The binder covered a largely acidic surface of the PRC barrel domain of ribosome maturation factor RimM from Parvibaculum lavamentivorans, where strands, loops and a short helix surround a small hydrophobic patch. It was an antibody Fv, and its residues are labelled VH or VL and numbered sequentially along each chain. Residues without a chain label belong to the target. All structures were predicted, and every effect was computed by comparing modelled interfaces, not measured.

Target sequence: EEGWYYADLIGLRAVGLDGRDYGRIAGVENFGAGDLLEIAPAEGGQTVLMGFTDENVPEVDIAGGRVVIDPPAGT

Starting design and first reference: VH: QVQLVQSGAEVKKPGASVKVSCKASGYTSTSRLLNWMRQAPGQGLEWMGWIDLTKGKPTYADKFQGRVTFTLDTSISTAYMELSRLRSDDTAVYYCARFDLLGGSGFAYWGQGTLVTVSS VL: DVVMTQSPLSLPVTLGQPASISCRSSQSLLNSNGNSSLHWYLQKPGQSPQLLIYLASNRASGVPDRFSGSGSGTDFTLKISRVEAEDVGVYYCMQYLELPYTFGQGTKLEIK

In silico complex, binder last:
């Protein structure tokens, strides 16, 4: 356990491993198959969902206001 | 208690390569990103990039792209930084470091440093 | 790249006196939650850097309260209220808002 709540993630910047800005965390959802991270792009438009797993999320920095992500490759 | 233990000092000739290891031990509630920095004698610190310890996926600062390779051996909890085509201005102490994210932020864990000397 | 500029680069101080180190970034370091993504490190002679201050103003674990950080956005200050012999070394600011992470040039603190 990380000692923080999923609500603490809302509004944090989502930054890729290469420094790409993916936007901000809009929510964390659970539909029974595991947690999903919802990301709202900074320029607006459709939010993006990805699995909230150790593999996809190498760093969660609540105090620093950001999450480092590595989204799965496209299908 | 997190510890990062690096391999010993190296002396290399220009044009050679060097491979520095960084072994993690102890509690690992920190970021899964291992960072590499270097410091030339009498100079400041320079970030070289990081590697994702879960997937082994590296990111390199542009300055080092094409000469540096980060790799990972999960079976012995050891990361490696290899710098090729060495020049005399690559003489530096090389560090690995990790963030502490338990109640804070920032590079709380540093290896002891590895001096790499490049001389003709 | 974000350029970090420290002053002074050399800081001789009489034991027991205050010290102040300035750090300026070429762009704002404000994060979305209102914090500034700036850390301070101390590198004592012959040692690895050690974290002193995170997010501009928060002391890291075990750091004495004579160390304080302040500032926001682009201008930051590290203060030592009363310098002790163990404070000798090189102080670095670092930004981690954007890759690559970048450091100031360092401020060498010495006892005169």
């Amino acid at each position: 356990e990380e000692g923080w709540y999923y609500a603490d993630l809302i509004g944090l910047r989502a930054v890729g491993l290469d420094g790409r800005d993916y936007g901000r965390i809009a929510g964390v959802e659970n539909f029974g198959a595991g947690d999903l991270l919802e990301i709202a792009p900074a320029e607006g438009g459709q939010t993006v969902l990805m699995g909230f797993t150790d593999e996809n999320v190498p760093e969660v920095d609540i105090a620093g206001g950001r999450v480092v992500i590595d989204p799965p490759a496209g299908t | 208690q997190v510890q990062l233990v690096q391999s010993g000092a190296e002396v290399k000739k220009p044009g050679a390569s060097v491979k520095v290891s960084c072994k993690a031990s102890g509690y690992t509630s920190t970021s899964r990103l291992l960072n590499w920095m270097r410091q030339a004698p009498g100079q400041g610190l320079e970030w070289m990039g990081w590697i994702d310890l879960t997937k082994g996926k590296p990111t390199y600062a542009d300055k080092f792209q094409g000469r540096v390779t980060f790799t990972l051996d999960t079976s012995i909890s050891t990361a490696y930084m290899e710098l090729s085509r060495l020049r005399s201005d690559d003489t530096a102490v090389y560090y690995c470091a990790r963030f502490d994210l338990l109640g804070g932020s920032g590079f709380a864990y540093w290896g002891q440093g590895t001096l790499v000397t490049v001389s003709s | 790249d974000v350029v970090m500029t420290q002053s002074p680069l050399s800081l001789p101080v009489t034991l027991g006196q205050p010290a102040s180190i300035s750090c300026r970034s070429s762009q704002s370091l404000l994060n979305s939650n209102g914090n500034s993504s700036l850390h301070w490190y101390l590198q004592k002679p012959g040692q690895s850097p050690q974290l002193l201050i995170y997010l501009a103003s928060n002391r890291a674990s075990g750091v004495p309260d004579r160390f304080s950080g302040s500032g926001s956005g682009t201008d930051f200050t590290l203060k030592i209220s009363r310098v002790e012999a163990e404070d000798v070394g090189v102080y670095y600011c670092m930004q981690y808002l954007e890759l690559p992470y970048t450091f100031g040039q360092g401020t060498k603190l010495e006892i005169k």

## Round 1: VH K57Y

VH K57 lay against L17 and formed a salt bridge with D70. With tyrosine there, the design was expected to be a weaker binder. The ring touched both residues and reached T75, but the salt bridge was lost, as was that between VH R32 and D54. Extra packing apparently could not replace charge pairing.

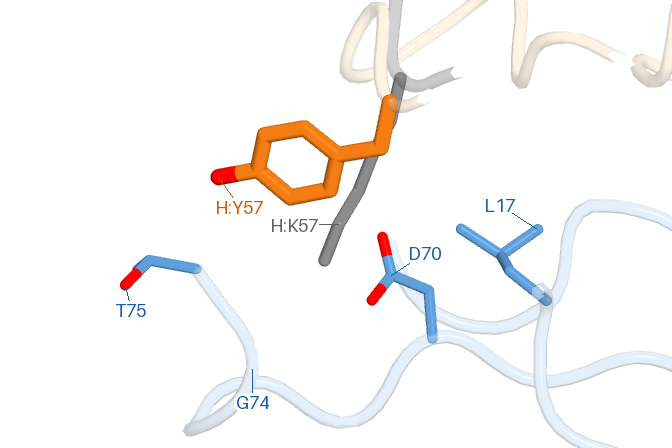
VH K57Y near L17, D70 and T75, with the old side chain in gray, the new one in orange and target residues in blue. The close-ups each come from a single predicted structure, whose polar contacts are dashed; a bond that most other predictions lack is treated as absent in the text.

## Round 2: VH K55Q/T59V/G104Y/S105R

VH K55 paired with D70, VH T59 hydrogen-bonded to the L17 backbone, VH G104 grazed D61 and A63, and VH S105 hydrogen-bonded to D61. The variant was expected to be a far weaker binder, and it could not be placed reliably on the target. Lost polar contacts or added bulk in CDR-H3 may have been responsible.

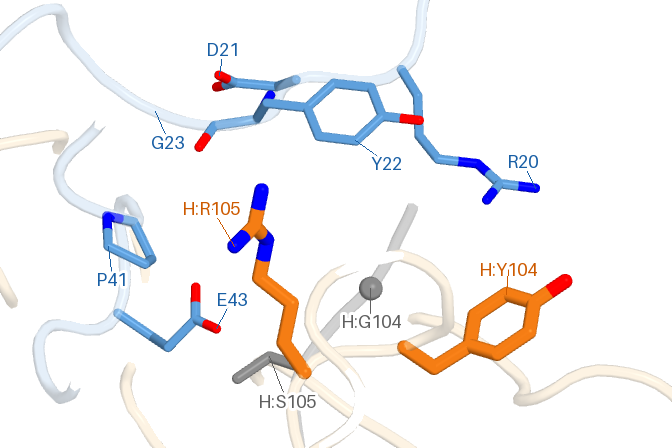
VH G104Y/S105R near R20, D21, Y22 and E43, with the reference superposed on the new pose.

## Round 3: VH S31K

Lysine replaced VH S31, which hydrogen-bonded to E59. A weaker binder was expected. Although the lysine reached D61 and the V60 backbone, the bond to E59 disappeared and VH R32 lost contacts with V57 and P58. The long side chain probably unsettled its neighbours.

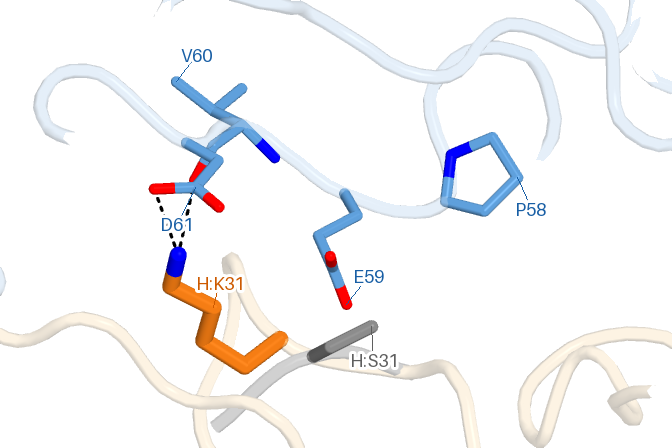
VH S31K beside P58, E59, V60 and D61.

## Round 4: VL L55W

VL L55 rested on A63 in the short helix. Tryptophan was expected to make a much weaker binder. No dependable pose emerged, perhaps because the indole was too large to fit beside the helix.

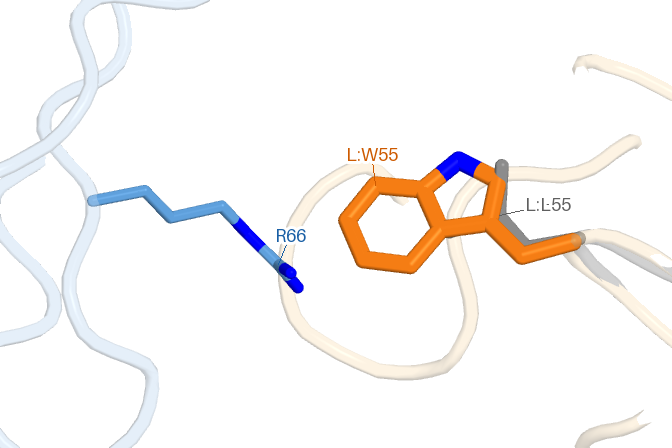
VL L55W and R66, with the reference superposed on the new pose.

## Round 5: VH W50Y

VH W50 covered L17 and V68 and hydrogen-bonded to the L17 backbone. The tyrosine variant was expected to be a far weaker binder, with an uncertain pose. A phenol presumably could not reproduce both the indole's broad surface and its hydrogen-bond geometry.

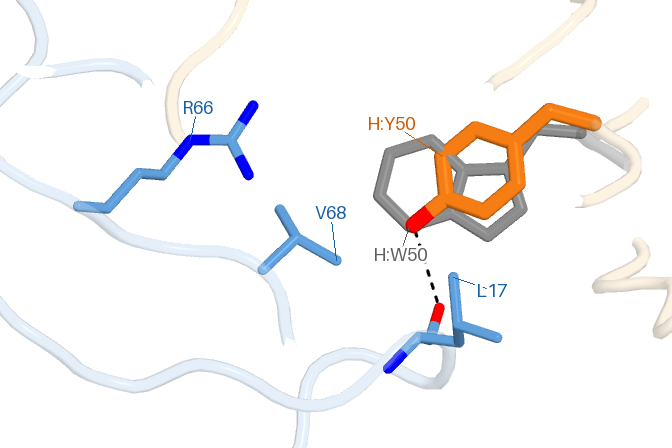
VH W50Y with L17, R66 and V68.

## Round 6: VH S31K/L33M/W50I/K55R

VH S31 bonded to E59, VH L33 touched P58, E59 and V68, VH W50 covered L17 and V68, and VH K55 engaged E55 and D70. Together the substitutions were expected to give a much weaker binder, and no reliable complex was obtained. Removing the tryptophan was a plausible cause, given round 5, but its share could not be separated.

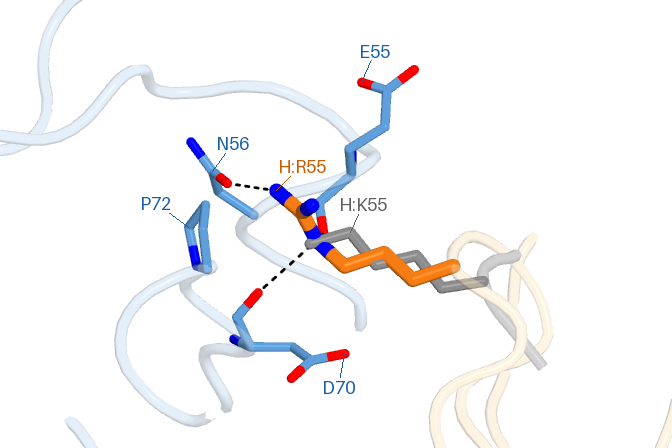
VH K55R among E55, N56, D70 and P72.

## Round 7: VH F99M/L101S

VH F99 only brushed E59 and D61, whereas VH L101 packed against both. This variant was expected to be a stronger binder and became the reference. VH M99 now lay against both acids, VH S101 merely grazed V60, and VL Y96 gained a hydrogen bond to E59. Flexible methionine may have used room freed by serine, although neither substitution was tested alone.

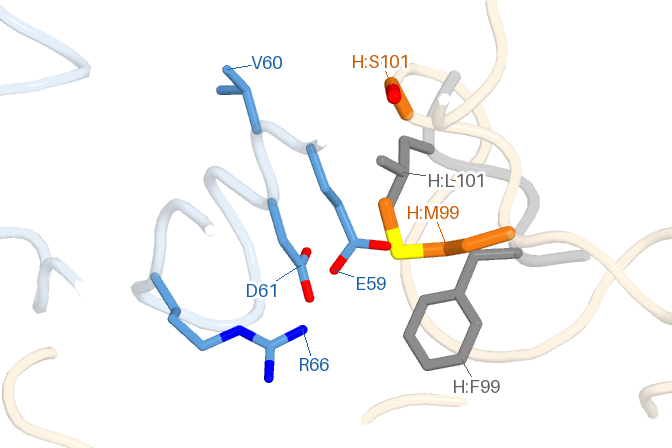
VH F99M/L101S with E59, V60, D61 and R66.

## Round 8: VH L33S/T54A, VL L30V/Y96R

VH L33 sat on P58, E59 and V68, VH T54 touched E55, and VL Y96 bonded to E59, while VL L30 had no steady partner. The expectation was a far weaker binder. Its placement was unresolved, so the loss of hydrophobic cover from VH L33 remained only one possible explanation.

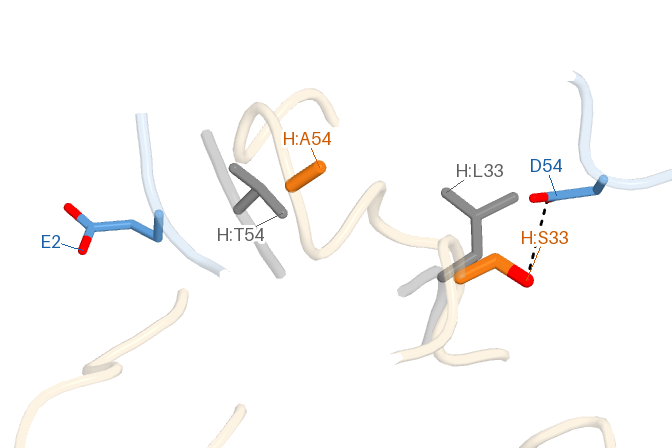
VH L33S/T54A near E2 and D54, with the reference superposed on the new pose.

## Round 9: VH T54N, VL N31H

VH T54 contacted E55, and VL N31 hydrogen-bonded to the G64 backbone. Replacing both was expected to yield a much weaker binder. VH N54 scarcely reached the target, VL H31 bonded to G65 instead, and hydrogen bonds from VH S105 to D61 and VL N33 to I62 were lost. The fit around the helix seemed to have slipped.

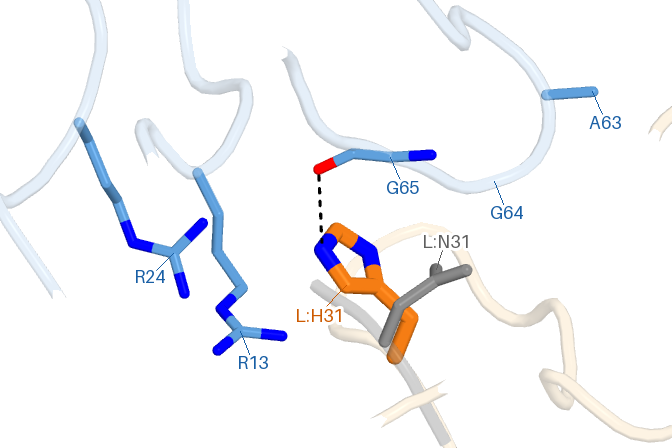
VL N31H near R24, A63, G64 and G65.

## Round 10: VH D52N/L53I/S101L, VL S32D

VH D52 touched L17 and P58 but lay close to the like-charged D70, and VH L53 made no steady contact. VH S101 grazed V60, as VL S32 did G11, R24 and G65. The variant, expected to be a slightly stronger binder, became the reference.

VH N52 hydrogen-bonded to D70 and the E55 backbone, VL D32 formed a salt bridge with R24, and the restored VH L101 met E59. VH I53 stayed out of contact, and VH S105 lost its bond to D61. Relieved repulsion and the new charge pair were both plausible contributors.

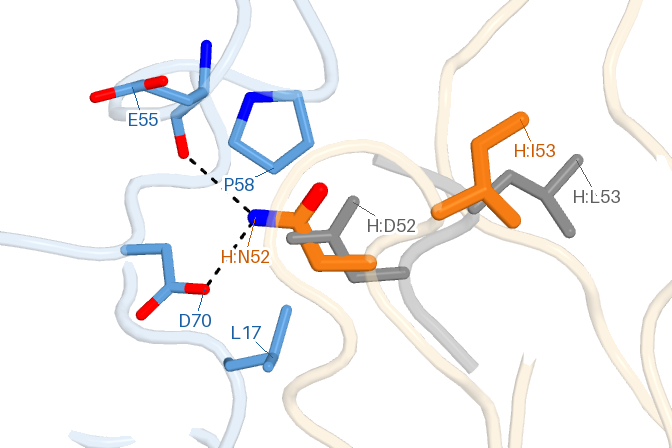
VH D52N/L53I with L17, E55, P58 and D70.

## Round 11: VL E98D

VL E98 had no consistent target contact. With aspartate, the design was expected to be neither a stronger nor a weaker binder, and the reference was kept. VL D98 only skimmed R13, consistent with a peripheral position.

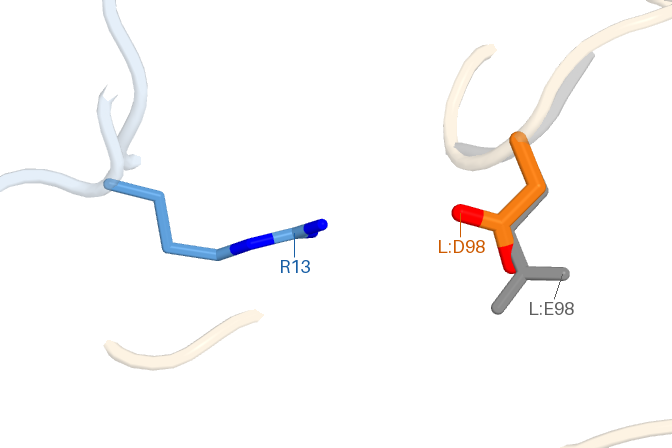
VL E98D beside R13.

## Round 12: VH R32E

VH R32 packed against D54 and P58 and formed a salt bridge with D54. Reversing its charge was expected to produce a far weaker binder. No trustworthy pose was found, probably because attraction to D54 had become repulsion.

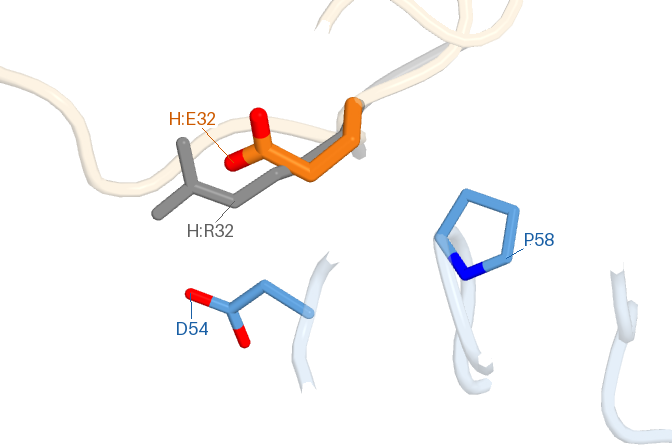
VH R32E with D54 and P58.

## Round 13: VH L33F/K57Y/M99F, VL L97Y

VH L33 contacted P58, E59 and V68, and VH K57 paired with D70. VH M99 now only brushed E59 and D61, as VL L97 did R13 and R66. A much weaker binder was expected, and its pose was uncertain. The set repeated the unfavourable substitution of round 1, and the added rings may also have crowded the interface.

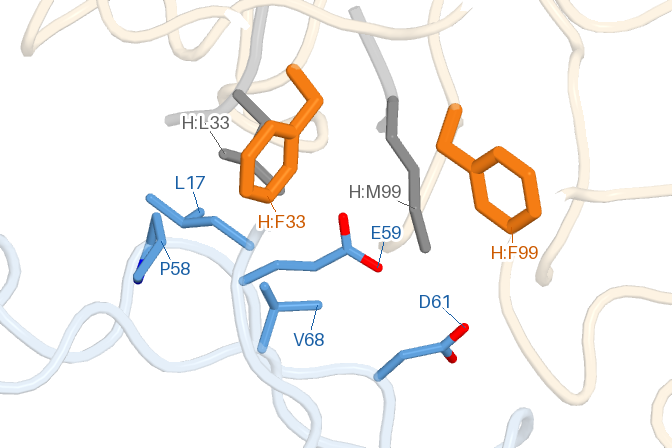
VH L33F/M99F near P58, E59, D61 and V68.

## Round 14: VH N52L/M99F, VL N31L/D32N

VH N52 hydrogen-bonded to E55 and D70, VH M99 grazed E59 and D61, VL N31 bonded to the A63 and G64 backbone, and VL D32 paired with R24. This combination was expected to be a far weaker binder. Both leucines packed without hydrogen bonds, VL N32 lost the salt bridge, and VH F99 remained marginal. The missing polar interactions were the likely cost.

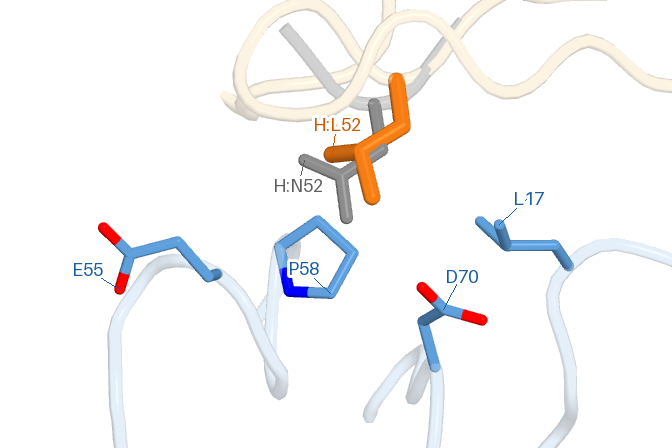
VH N52L with L17, E55, P58 and D70.

## Round 15: VL N33S/Y96W

VL N33 bonded to the I62 backbone and touched G65, while VL Y96 bonded to E59 and lay against R66. Predicted binding was essentially unchanged, so the reference stood. VL S33 bonded to the backbones of I62 and G65, and VL W96 traded the hydrogen bond for packing against D61, G64 and R66. Gains and losses apparently balanced.

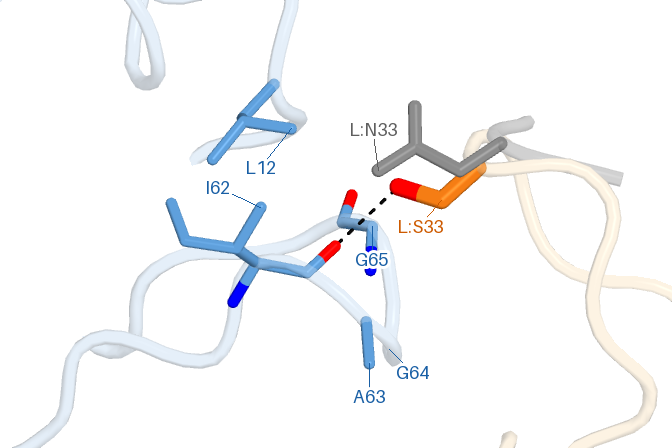
VL N33S beside I62, A63, G64 and G65.

## Round 16: VH M99F

VH M99, in light contact with E59 and D61, was returned to phenylalanine. The result was expected to be a slightly stronger binder and was adopted as the reference. The ring only grazed E59, D61 and R66, so the contacts did not explain the gain. It did suggest that this substitution was not the main problem in rounds 13 and 14.

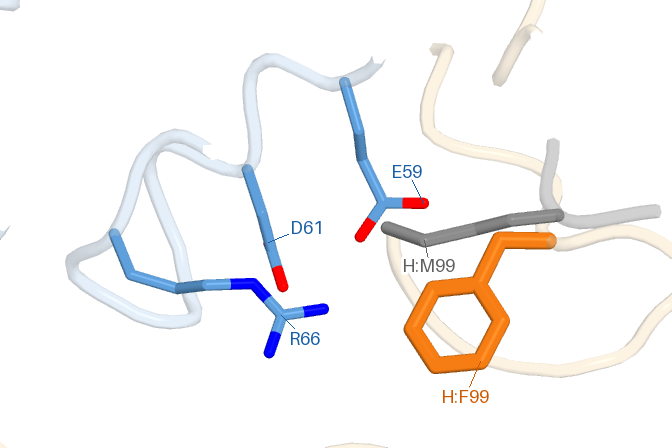
VH M99F with E59, D61 and R66.

## Round 17: VH N52L/T54V/K57Y/A108V

VH N52 and VH K57 both made polar contacts with D70, VH T54 touched D54 and E55, and VH A108 had no steady partner. The variant was expected to be a much weaker binder. VH L52, VH V54 and VH Y57 still packed against the target, but D70 lost the hydrogen bond and salt bridge from the replaced residues, along with contacts from VH K55. Less polar surroundings probably suited this carboxylate poorly.

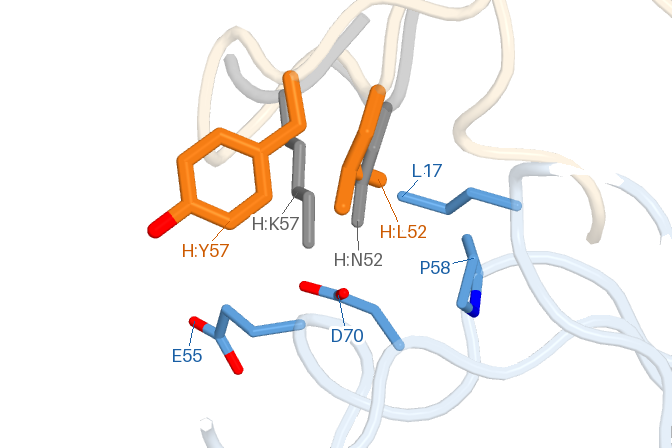
VH N52L/K57Y near L17, E55, P58 and D70.

## Round 18: VH N52Y/T59M/F99E/S105K

Hydrogen bonds linked VH N52 to E55 and D70, VH T59 to L17, and VH S105 to D61, while VH F99 brushed E59, D61 and R66. These substitutions were expected to make a far weaker binder. VH Y52 bonded to the D54 and E55 backbone but not to D70, VH M59 only packed, and VH K105 found no partner. VH E99 approached the like-charged E59, and VH L33 and VH W50 came away from V68. Several penalties probably accumulated.

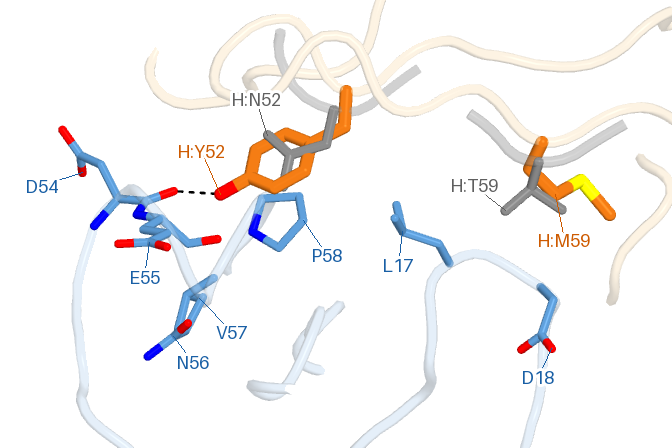
VH N52Y/T59M with L17, D18, D54, E55 and P58.

## Round 19: VH L101Y, VL Y96R

VH L101 lay against E59 and D61, and VL Y96 bonded to D61 and touched R66. A weaker binder was expected from this pair. VH Y101 made no steady contact, while VL R96 formed a salt bridge with E59 but sat near R66. That repulsion, the lost packing and a broken salt bridge between VH K57 and D70 may have outweighed the new pairing.

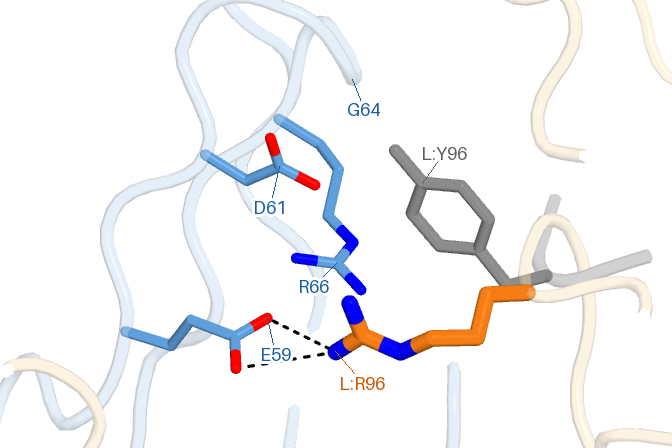
VL Y96R among E59, D61, G64 and R66.

## The resulting design

The best design was the reference from round 16: VH: QVQLVQSGAEVKKPGASVKVSCKASGYTSTSRLLNWMRQAPGQGLEWMGWINITKGKPTYADKFQGRVTFTLDTSISTAYMELSRLRSDDTAVYYCARFDLLGGSGFAYWGQGTLVTVSS VL: DVVMTQSPLSLPVTLGQPASISCRSSQSLLNDNGNSSLHWYLQKPGQSPQLLIYLASNRASGVPDRFSGSGSGTDFTLKISRVEAEDVGVYYCMQYLELPYTFGQGTKLEIK

Both round 7 substitutions had been reversed, leaving VH D52N/L53I and VL S32D. The design had a confidently predicted interface and was expected to be a far stronger binder than the start. Because the three substitutions arrived together, none could be credited alone.

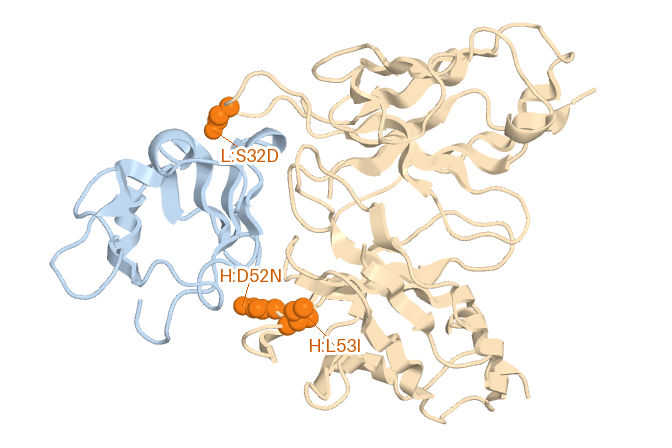
The final complex, with the target in pale blue, the binder in pale orange and side chains differing from the start as orange spheres.

## What the target favoured

The predictions favoured a hydrophobic centre, with VH W50 and VH L33 covering L17, P58 and V68, surrounded by matched charges. VH R32 faced D54, VH K55 and VH K57 faced D70, and VL D32 faced R24. Compact, neutral hydrogen-bonding residues suited the remaining polar sites: VH N52 at D70, VH S31 at E59 and VL N31 at the helix backbone. Phenylalanine was slightly preferred to methionine at VH 99, and VL 96 tolerated either tyrosine or tryptophan.

Single substitutions gave the clearest evidence, supporting retention of VH S31, VH R32, VH W50, VH K57 and VL L55. The predictions disfavoured acids beside D54, E59 or D70, extra bulk against the helix, and hydrophobic replacements for the partners of D70. Even on this acidic surface, added positive charge brought no predicted benefit in designs where existing contacts were displaced.